A nanobody at this site on the target, the protein with UniProt accession Q9W197, faces a mixed chemical problem. Helices, strands and loops present hydrophobic side chains among charged residues and exposed backbone groups. A binder has to cover the greasy surface while replacing the hydrogen bonds that polar groups give up when water leaves.

Target sequence: RLRLQDIPALTQDHCRMRDPAEVERIINEFVIGGPERMQIVSDFDYTITKQRTEDGGAVPSSFGIFNACQSLPENFKAETDKLYHKYRPIEIDPHMPIAEKVQYMIEWWTKSGELTSGFPFDQSEIDQIASKYTHALRDRTHEFFADLQRLGIPTLVFSAGLGNSVVSVLRQANVLHPNVKVVSNFLQFRDGLLDGFQQPMIHTFNKNETVLNETSEYYDLVHTRDHIIVMGDSIGDADMASGVPASSHIMKIGFLFDHVEANMKKYMDTFDIVLVDDQTMDVPRTLLSLIEKQHKLNLE

Starting nanobody: EVQLVESGGGLVQPGGSLRLSCAASGFTFSPYYYIGWVRRAPGKGEELVAYIMPSSGNTWYADSVKGRFTISADISKNTAYLQMNSLRVEDTAVYYCARGSYVHVKTWLFDYWGQGTLVTVSS

Folding the sequences together gives this model.
């Protein structure tokens, strides 16, 4: 049986917990269950990628990679910026009911799809831009994904961004293994021209079981894996595994980097572990190591 | 319609070599797919032998074949290959080519399978 005080990575000052006893309980349940009961659900943008490079440089979002492509119409970025400016304040409005926000997210997605239609596009350009950011993944991401593959742990990269960019970055970084699946918004093509995005739309408020409905074979493939690590960088990411049974054990890891003081209470109320200014995979990796090694010792 | 057609199986002596081919149709090798070889020996279950991501060339091999087998892909021919060297009697099996997807998850590892090709290693 493990104690938090014996896990140095979790006692660091930047590693914050609302309820350390609950974190300890969940870790011990994961150890009892072992790797065969584990699954990972992770956001991509600013969760697998860094929030900032060591030199302070910007890391583009998955849509940012697409928007940097030269094959796009001259005013494409300006038009997408107009949509962002209109809808982003609605998305983050603390007072608007989610049901109303959903209508605006559908509108935003529909208009983005119309803007992303009717012209040829060189998909290889996404790879060219993405290649510049394979070194902008969190430190030890390669080791983390290698461990997940070795342990046979299903890993869902669940992103409301652009899946074409997500896959490109993961593939070129040599972390895209068969146990990794990507659910995201993908470009659609018709007769060689862009035709918006493939259905269904994924946005902040349906990035949960609504998108991964019960008829999807993914839930059938992973439903026996009731020990879940969820990783995200925004409050909305905490619900990515909400479709699992109520008896499941979920560890929610939140990466906090913007407006730390102002956001600390919300993150602490939402995530089980809040990692402040952490640009690494060290905490998730420590959990995997404990699960593997302590579970094996218990069987002996 | 997605199809995978294996060829190149046959009878070979221990220590010999064979090259299996997997001709794909109904899809092209894209960054979203991987190709694997799975074998089933008489009276045994399935063993994942190797896989390749054709777009990057990244490969993986089971310990039982590492150093003896090489998986490769020719994107222009839409074909994957398994070069099997230093064959042993225990490599005798039906070898299946299979495709998986990182993004269209209908089954866990592979969503389409070939019919299989028999490899027999004996004196």
């Amino acid at each position: 049986r493990l104690r938090l005080q014996d896990i140095p990575a979790l006692t660091q000052d930047h590693c914050r917990m609302r309820d350390p006893a609950e974190v300890e309980r969940i870790i011990n349940e994961f150890v009892i269950g072992g790797p065969e009961r584990m699954q990972i659900v992770s956001d991509f943008d600013y969760t697998i990628t860094k929030q900032r490079t060591e030199d302070g440089g910007a890391v583009p979002s998955s849509f940012g990679i697409f928007n940097a492509c030269q094959s796009l119409p001259e005013n494409f970025k300006a038009e997408t910026d107009k949509l962002y400016h209109k809808y982003r304040p609605i998305e983050i409005d603390p007072h608007m009911p989610i049901a109303e926000k959903v209508q605006y997210m559908i509108e935003w997605w529909t208009k983005s799809g119309e803007l992303t239609s009717g012209f040829p596009f060189d998909q290889s350009e996404i790879d060219q831009i993405a290649s510049k950011y394979t070194h902008a993944l969190r430190d030890r991401t390669h080791e983390f994904f290698a461990d997940l593959q070795r342990l046979g742990i299903p890993t869902l990269v669940f992103s409301a961004g652009l899946g074409n960019s997500v896959v490109s970055v993961l593939r070129q970084a040599n972390v895209l293994h068969p146990n990794v699946k990507v659910v995201s918004n993908f470009l659609q093509f018709r007769d060689g021209l862009l035709d918006g995005f493939q259905q269904p739309m994924i946005h902040t408020f349906n990035k949960n079981e609504t998108v991964l409905n019960e008829t999807s074979e993914y839930y059938d493939l992973v439903h026996t894996r009731d020990h879940i690590i969820v990783m995200g960088d925004s409050i909305g990411d905490a619900d990515m595994a909400s479709g699992v049974p109520a008896s499941s054990h979920i560890m929610k890891i939140g990466f906090l980097f913007d407006h730390v003081e102002a956001n600390m209470k919300k993150y602490m109320d939402t995530f089980d572990i809040v990692l402040v200014d952490d640009q690494t995979m060290d905490v998730p990796r420590t959990l995997l190591s404990l699960i593997e090694k302590q579970h094996k010792l218990n069987l002996e | 319609e997605v199809q995978l057609v294996e060829s190149g199986g046959g009878l070979v002596q221990p220590g010999g070599s064979l090259r299996l081919s997997c001709a794909a149709s109904g899809f092209t090798f894209s960054p979203y797919y991987y190709i694997g070889w799975v074998r089933r020996a008489p009276g045994k279950g399935e063993e994942l032998v190797a896989y390749i991501m054709p777009s990057s060339g990244n490969t993986w091999y089971a310990d039982s074949v590492k150093g003896r087998f090489t998986i490769s892909a020719d994107i222009s021919k839409n074909t994957a290959y398994l070069q099997m060297n230093s064959l042993r009697v225990e490599d005798t099996a039906v070898y299946y080519c299979a495709r998986g997807s990182y993004v269209h998850v209908k089954t866990w590892l592979f969503d389409y399978w070939g019919q299989g090709t028999l490899v027999t290693v004996s004196s």

Numbering runs sequentially along each chain and follows no antibody scheme. All structures and binding outcomes here are computer predictions, with nothing measured at the bench.

In the starting model, the binder's CDR3 lies against target residues K181 and V182, its CDR1 reaches V167 and F186, and its CDR2 meets Q149, N174 and P178. Each candidate is built on, and ranked against, the working design, meaning the best variant so far.

## Candidate 1: Y51F

Against the target, the Y51F form is predicted to perform far worse than the starting design. In CDR2, Y51 rests on the target's P178 and hydrogen-bonds to its Q149. Phenylalanine keeps the ring and lacks only the hydroxyl, yet the binder no longer finds a reliable placement. This suggests that the polar tip matters, and Y51 stays.

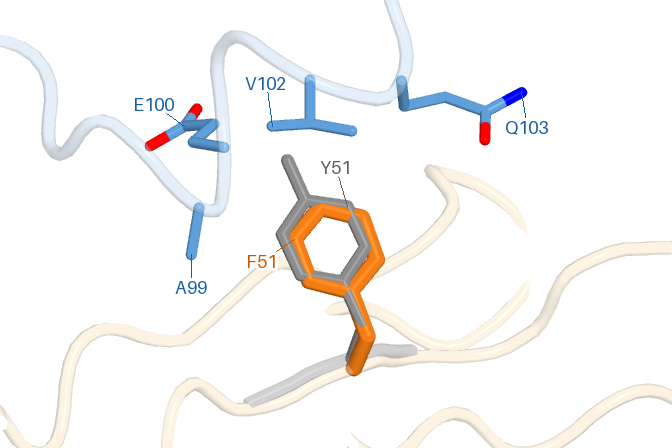
Y51F is shown with the old binder laid onto the new pose, the old side chain in gray, the new one in orange and target residues A99, E100, V102 and Q103 in blue. Throughout, dashed lines are the polar contacts of just the one model drawn; the text counts only contacts that most of the models share.

## Candidate 2: T107S

After T107S, the binder is expected to show a gain in affinity over the working design. This CDR3 swap removes a methyl group and keeps the hydroxyl. Threonine and serine alike only graze the target's L221, so the contacts do not explain the gain. S107 is carried forward.

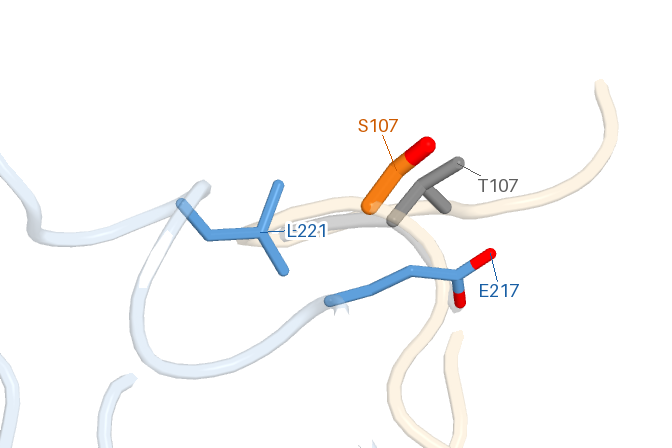
T107S is shown with target residues E217 and L221.

## Candidate 3: V103M

The V103M variant is predicted to lose much of its affinity for the target. V103, in CDR3, sits against the target's F186, whereas methionine leaves the binding mode uncertain. A long, flexible chain may fit poorly where a compact, branched one meets the ring. V103 is retained.

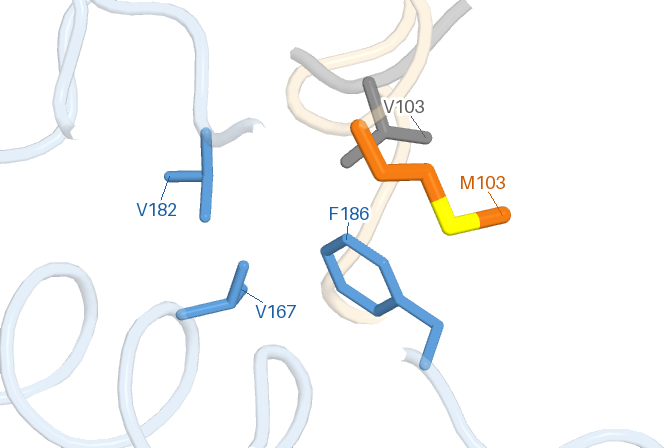
V103M is shown with target residues V167, V182 and F186.

## Candidate 4: Y51I and M53H

The form carrying Y51I and M53H performs worse than the working design in the prediction. I51 still leans on the target's P178 but cannot hydrogen-bond to Q149. Nearby in CDR2, M53 only brushes target residues R171 and L176, while H53 lies against L176 and H177 and hydrogen-bonds to the L176 backbone. The binder's Y32 also loses contact with the target's F186. The losses may outweigh what histidine adds, but the swaps cannot be judged separately, and neither is kept.

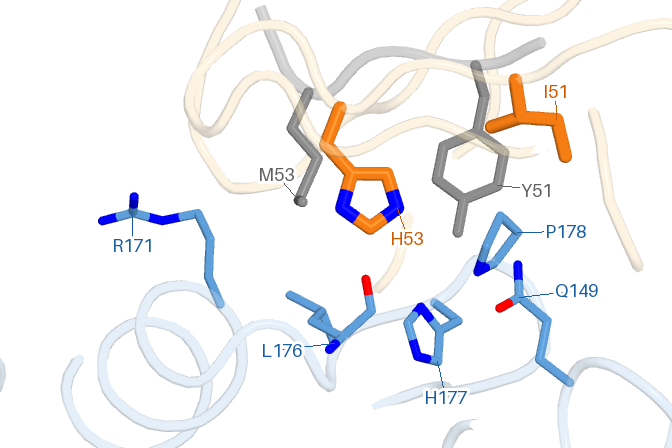
Y51I and M53H are shown with target residues Q149, R171, L176, H177 and P178.

## Candidate 5: Y32V

After Y32V, the binder shows a large computed loss in affinity relative to the working design. Y32, in CDR1, covers target residues V167 and F186 and hydrogen-bonds to N164. With valine, no trustworthy complex emerges, perhaps because it has neither the reach nor the hydroxyl to span that patch. Y32 stays.

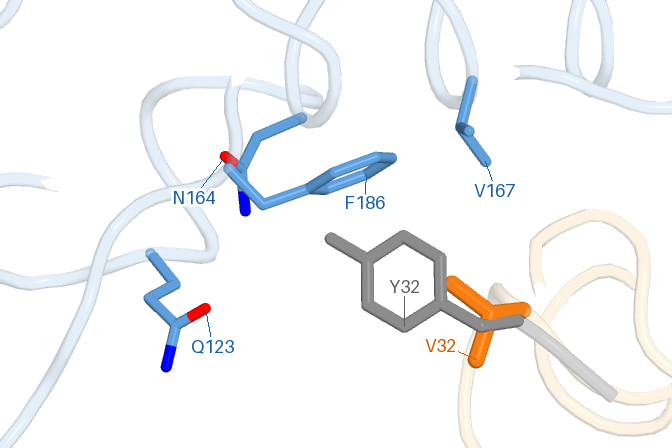
Y32V is shown with target residues Q123, N164, V167 and F186.

## Candidate 6: M53Y and V105W

The variant with M53Y and V105W is predicted to gain a great deal of affinity. Where methionine makes only glancing contact, Y53 lies against the target's R171 and L176 and hydrogen-bonds to the L176 backbone. In CDR3, V105 reaches just the target's K181, while W105 extends to L156, V183, Y218 and L221 as well. Both rings plausibly cover surface left open before, though their shares of the gain are unknown.

Elsewhere, binder residues Y34 and L48 pick up contacts with the target's P178, and the binder's N58 settles against the target's R171. The binder's Y32 lets go of N164, V167 and F186, so those target contacts alone may not explain the Y32V result. Both swaps join the working design.

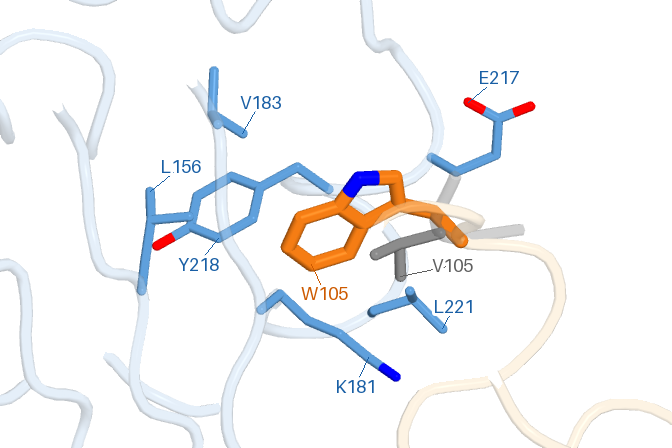
V105W is shown with target residues L156, K181, V183, E217, Y218 and L221.

## Candidate 7: W108F and L109S

Against the target, the form with W108F and L109S is modelled as performing on a par with the working design. W108, in CDR3, spreads across a target patch that includes P154, K181, Y218, L221 and V222. F108 keeps most of that packing but loses the hydrogen bond to the target's N179 backbone and its own backbone bond to K181. L109 rests on target residues P178 and N179, whereas S109 hardly engages the surface.

New contacts, from the binder's Y102 to the target's R171 and from its F110 to P178, may offset these and other losses. Neither swap is adopted.

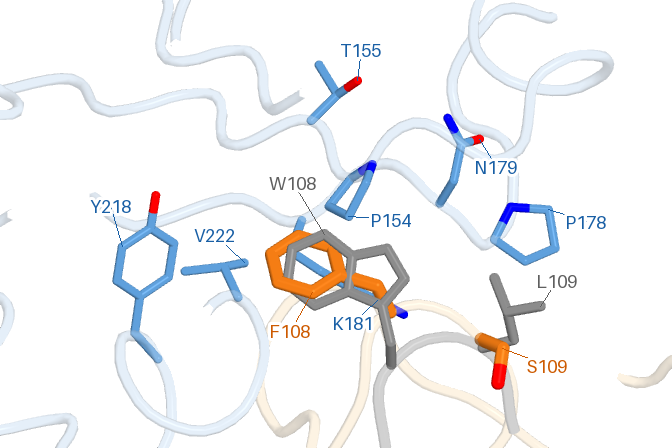
W108F and L109S are shown with target residues P154, T155, P178, N179, K181, Y218 and V222.

## Candidate 8: Y51L and W105I

After Y51L and W105I, the binder is expected to show a steep loss in affinity. In the working design, Y51 now hydrogen-bonds to the target's H177 and rests on H177 and P178, while W105 bridges strand and helix residues of the target. With aliphatic side chains at both positions, the binder cannot be placed with confidence. Either swap could be responsible, and both are set aside.

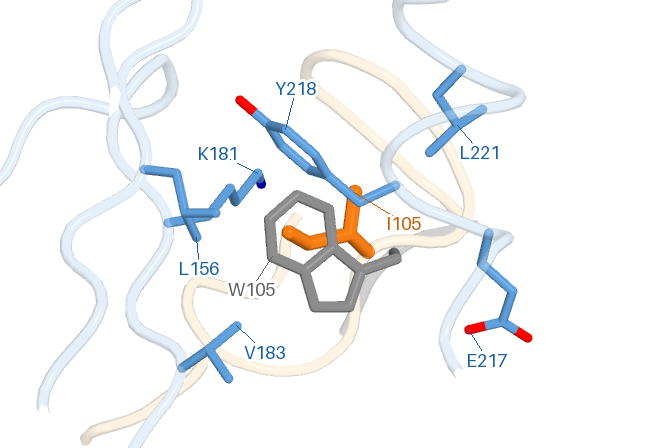
W105I is shown with target residues L156, K181, V183, E217, Y218 and L221.

## Candidate 9: W108Y

The W108Y variant is predicted to keep about the affinity of the working design. Y108 still meets the target's P154 and N179 and keeps its backbone bond to K181. It gives up the rest of tryptophan's packing, including target helix residues Y218, L221 and V222, along with the bond to the N179 backbone. That broad footprint apparently contributes less than its size suggests. W108 remains.

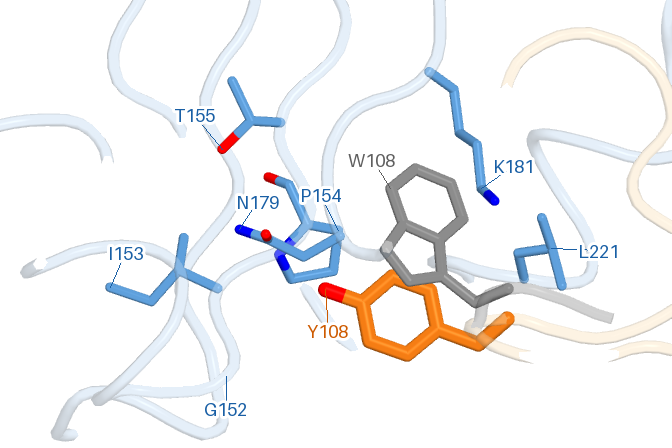
W108Y is shown with target residues including P154, T155, N179, K181 and L221.

## Candidate 10: Y51K

The Y51K form is computed to perform far worse than the working design. Tyrosine's contacts with the target's H177 and P178 give way to an ill-defined complex. Lysine can donate hydrogen bonds, but it is charged and flexible. Taken with Y51F, this suggests that the site prefers a neutral hydroxyl held on a rigid ring, and Y51 is kept.

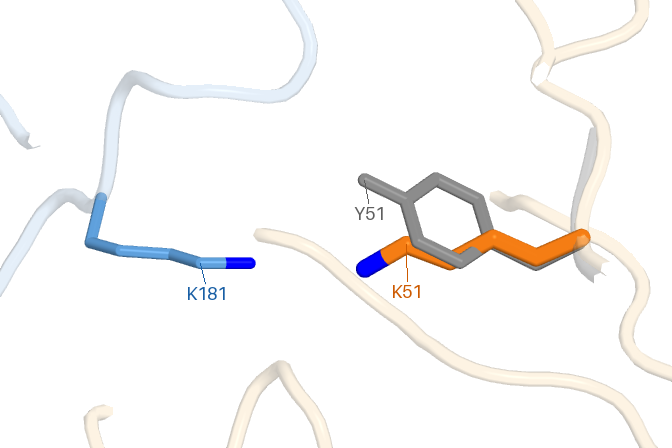
Y51K is shown with target residue K181, the old binder laid onto the new pose.

## Candidate 11: Y102P and L109G

After Y102P and L109G, the binder shows a predicted gain in affinity over the working design. P102 gives up tyrosine's packing against target residues V167, V182 and F186, but keeps the L176 contact and the main-chain hydrogen bond with V182. G109 trades leucine's packing for backbone hydrogen bonds to the target's P178 and K181, while the neighbouring W108 loses its own backbone bond to K181. In CDR1, Y32 regains the target's N164 and V167, and the P31 backbone bonds to R171.

Proline may stiffen CDR3 while glycine lets its backbone approach more closely, though neither swap is tested alone. Both are carried forward.

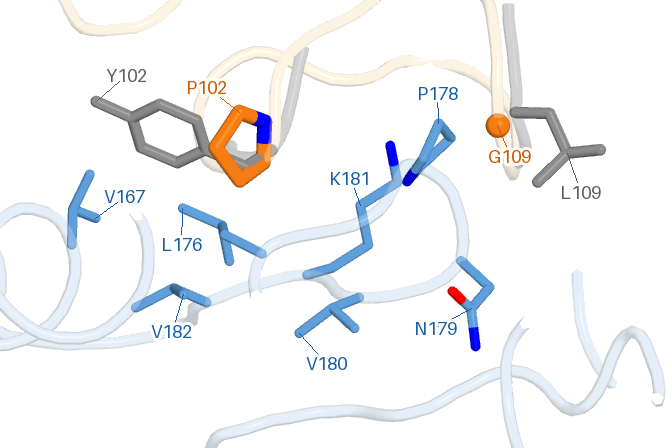
Y102P and L109G are shown with target residues including V167, L176, P178, K181 and V182.

## Candidate 12: V103L and W108E

The variant with V103L and W108E is expected to roughly match the working design's affinity. L103 preserves valine's contact with the target's F186 and adds a backbone hydrogen bond to K181. E108 abandons the tryptophan's patch and merely skims the target's P178. Other hydrogen bonds rearrange: binder residues Y34 and S101 release K181, while W105 gains a bond to the P178 backbone. Position 108 again looks tolerant, although L103 may be compensating. The working design is unchanged.

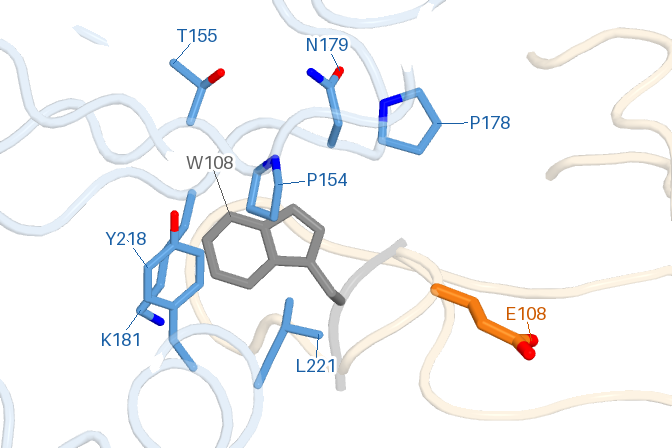
W108E is shown with target residues P154, T155, P178, N179, K181, Y218 and L221.

## Candidate 13: Y53L and W108F

Against the target, the form with Y53L and W108F is predicted to fare far worse than the working design. L53 still touches the target's R171 but loses the packing and the hydrogen bond at L176. F108 covers much the same patch as tryptophan, apart from target residues T155 and N179. Since phenylalanine is tolerated in candidate 7, Y53L is the likelier cause, though the backgrounds differ. Neither swap is kept.

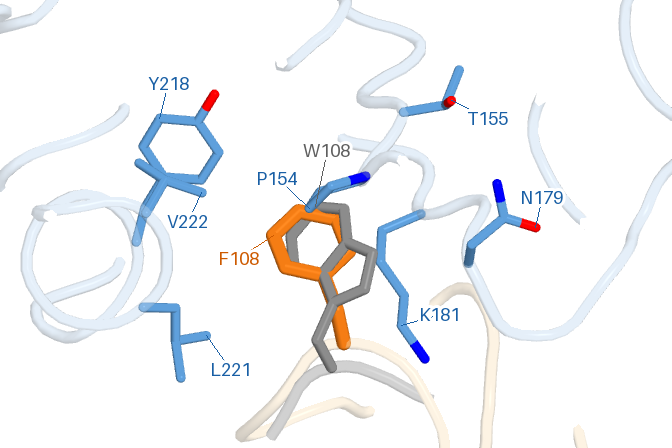
W108F is shown with target residues P154, T155, N179, K181, Y218, L221 and V222.

## Candidate 14: Y53D and N58Q

After Y53D and N58Q, the binder's modelled affinity falls far below that of the working design. D53 forms a salt bridge with the target's R171 but leaves L176. In CDR2, N58 rests on the target's R171 and hydrogen-bonds to N174, whereas Q58 bonds to the Q172 backbone. A salt bridge must pay for displacing water and may be a poor substitute for tyrosine's fit, though N58Q could contribute too. Both swaps are dropped.

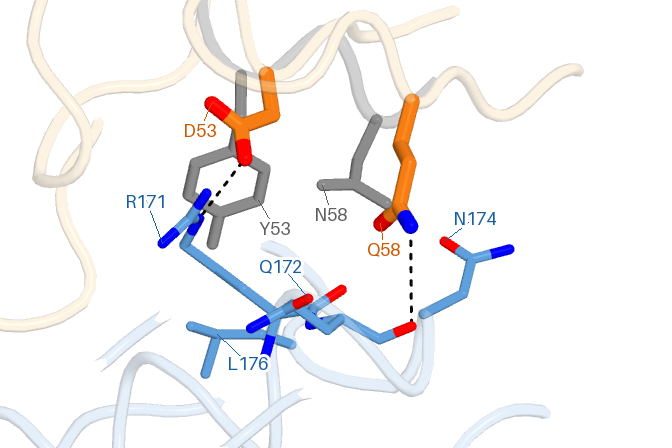
Y53D and N58Q are shown with target residues R171, Q172, N174 and L176.

## The final design and the target's preferences

Candidate 11 ranks best overall, carrying M53Y, Y102P, V105W, T107S and L109G. It is predicted to bind far better than the start, and its interface is modelled with confidence.

Final nanobody: EVQLVESGGGLVQPGGSLRLSCAASGFTFSPYYYIGWVRRAPGKGEELVAYIYPSSGNTWYADSVKGRFTISADISKNTAYLQMNSLRVEDTAVYYCARGSPVHWKSWGFDYWGQGTLVTVSS

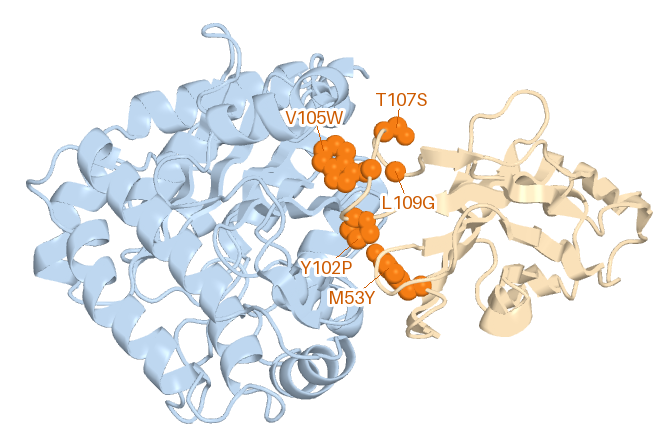
The whole final complex is shown with the target in pale blue, the binder in pale orange and the side chains that differ from the start as orange spheres.

The predictions favor a binder that grips the target from L176 to V182, with tyrosines on the loop and CDR3 backbone hydrogen bonds along the strand. The clearest preference is for tyrosine at binder position 51, since every candidate that replaces it ranks lower. They also favor tyrosine over valine at 32 and a branched hydrophobic residue at 103, against the target's F186.

Paired swaps support tyrosine at binder position 53, facing the target's L176, with tryptophan at 105, facing its Y218 and L221. They likewise support proline at 102 with glycine at 109. Serine is preferred to threonine at 107 for no evident structural reason, and position 108 appears permissive despite its wide footprint.

The predictions argue against removing the hydroxyl at binder position 51, shrinking 32 to valine or placing methionine at 103. Less directly, they disfavor isoleucine at 105 and leucine or aspartate at 53, even when aspartate brings a salt bridge.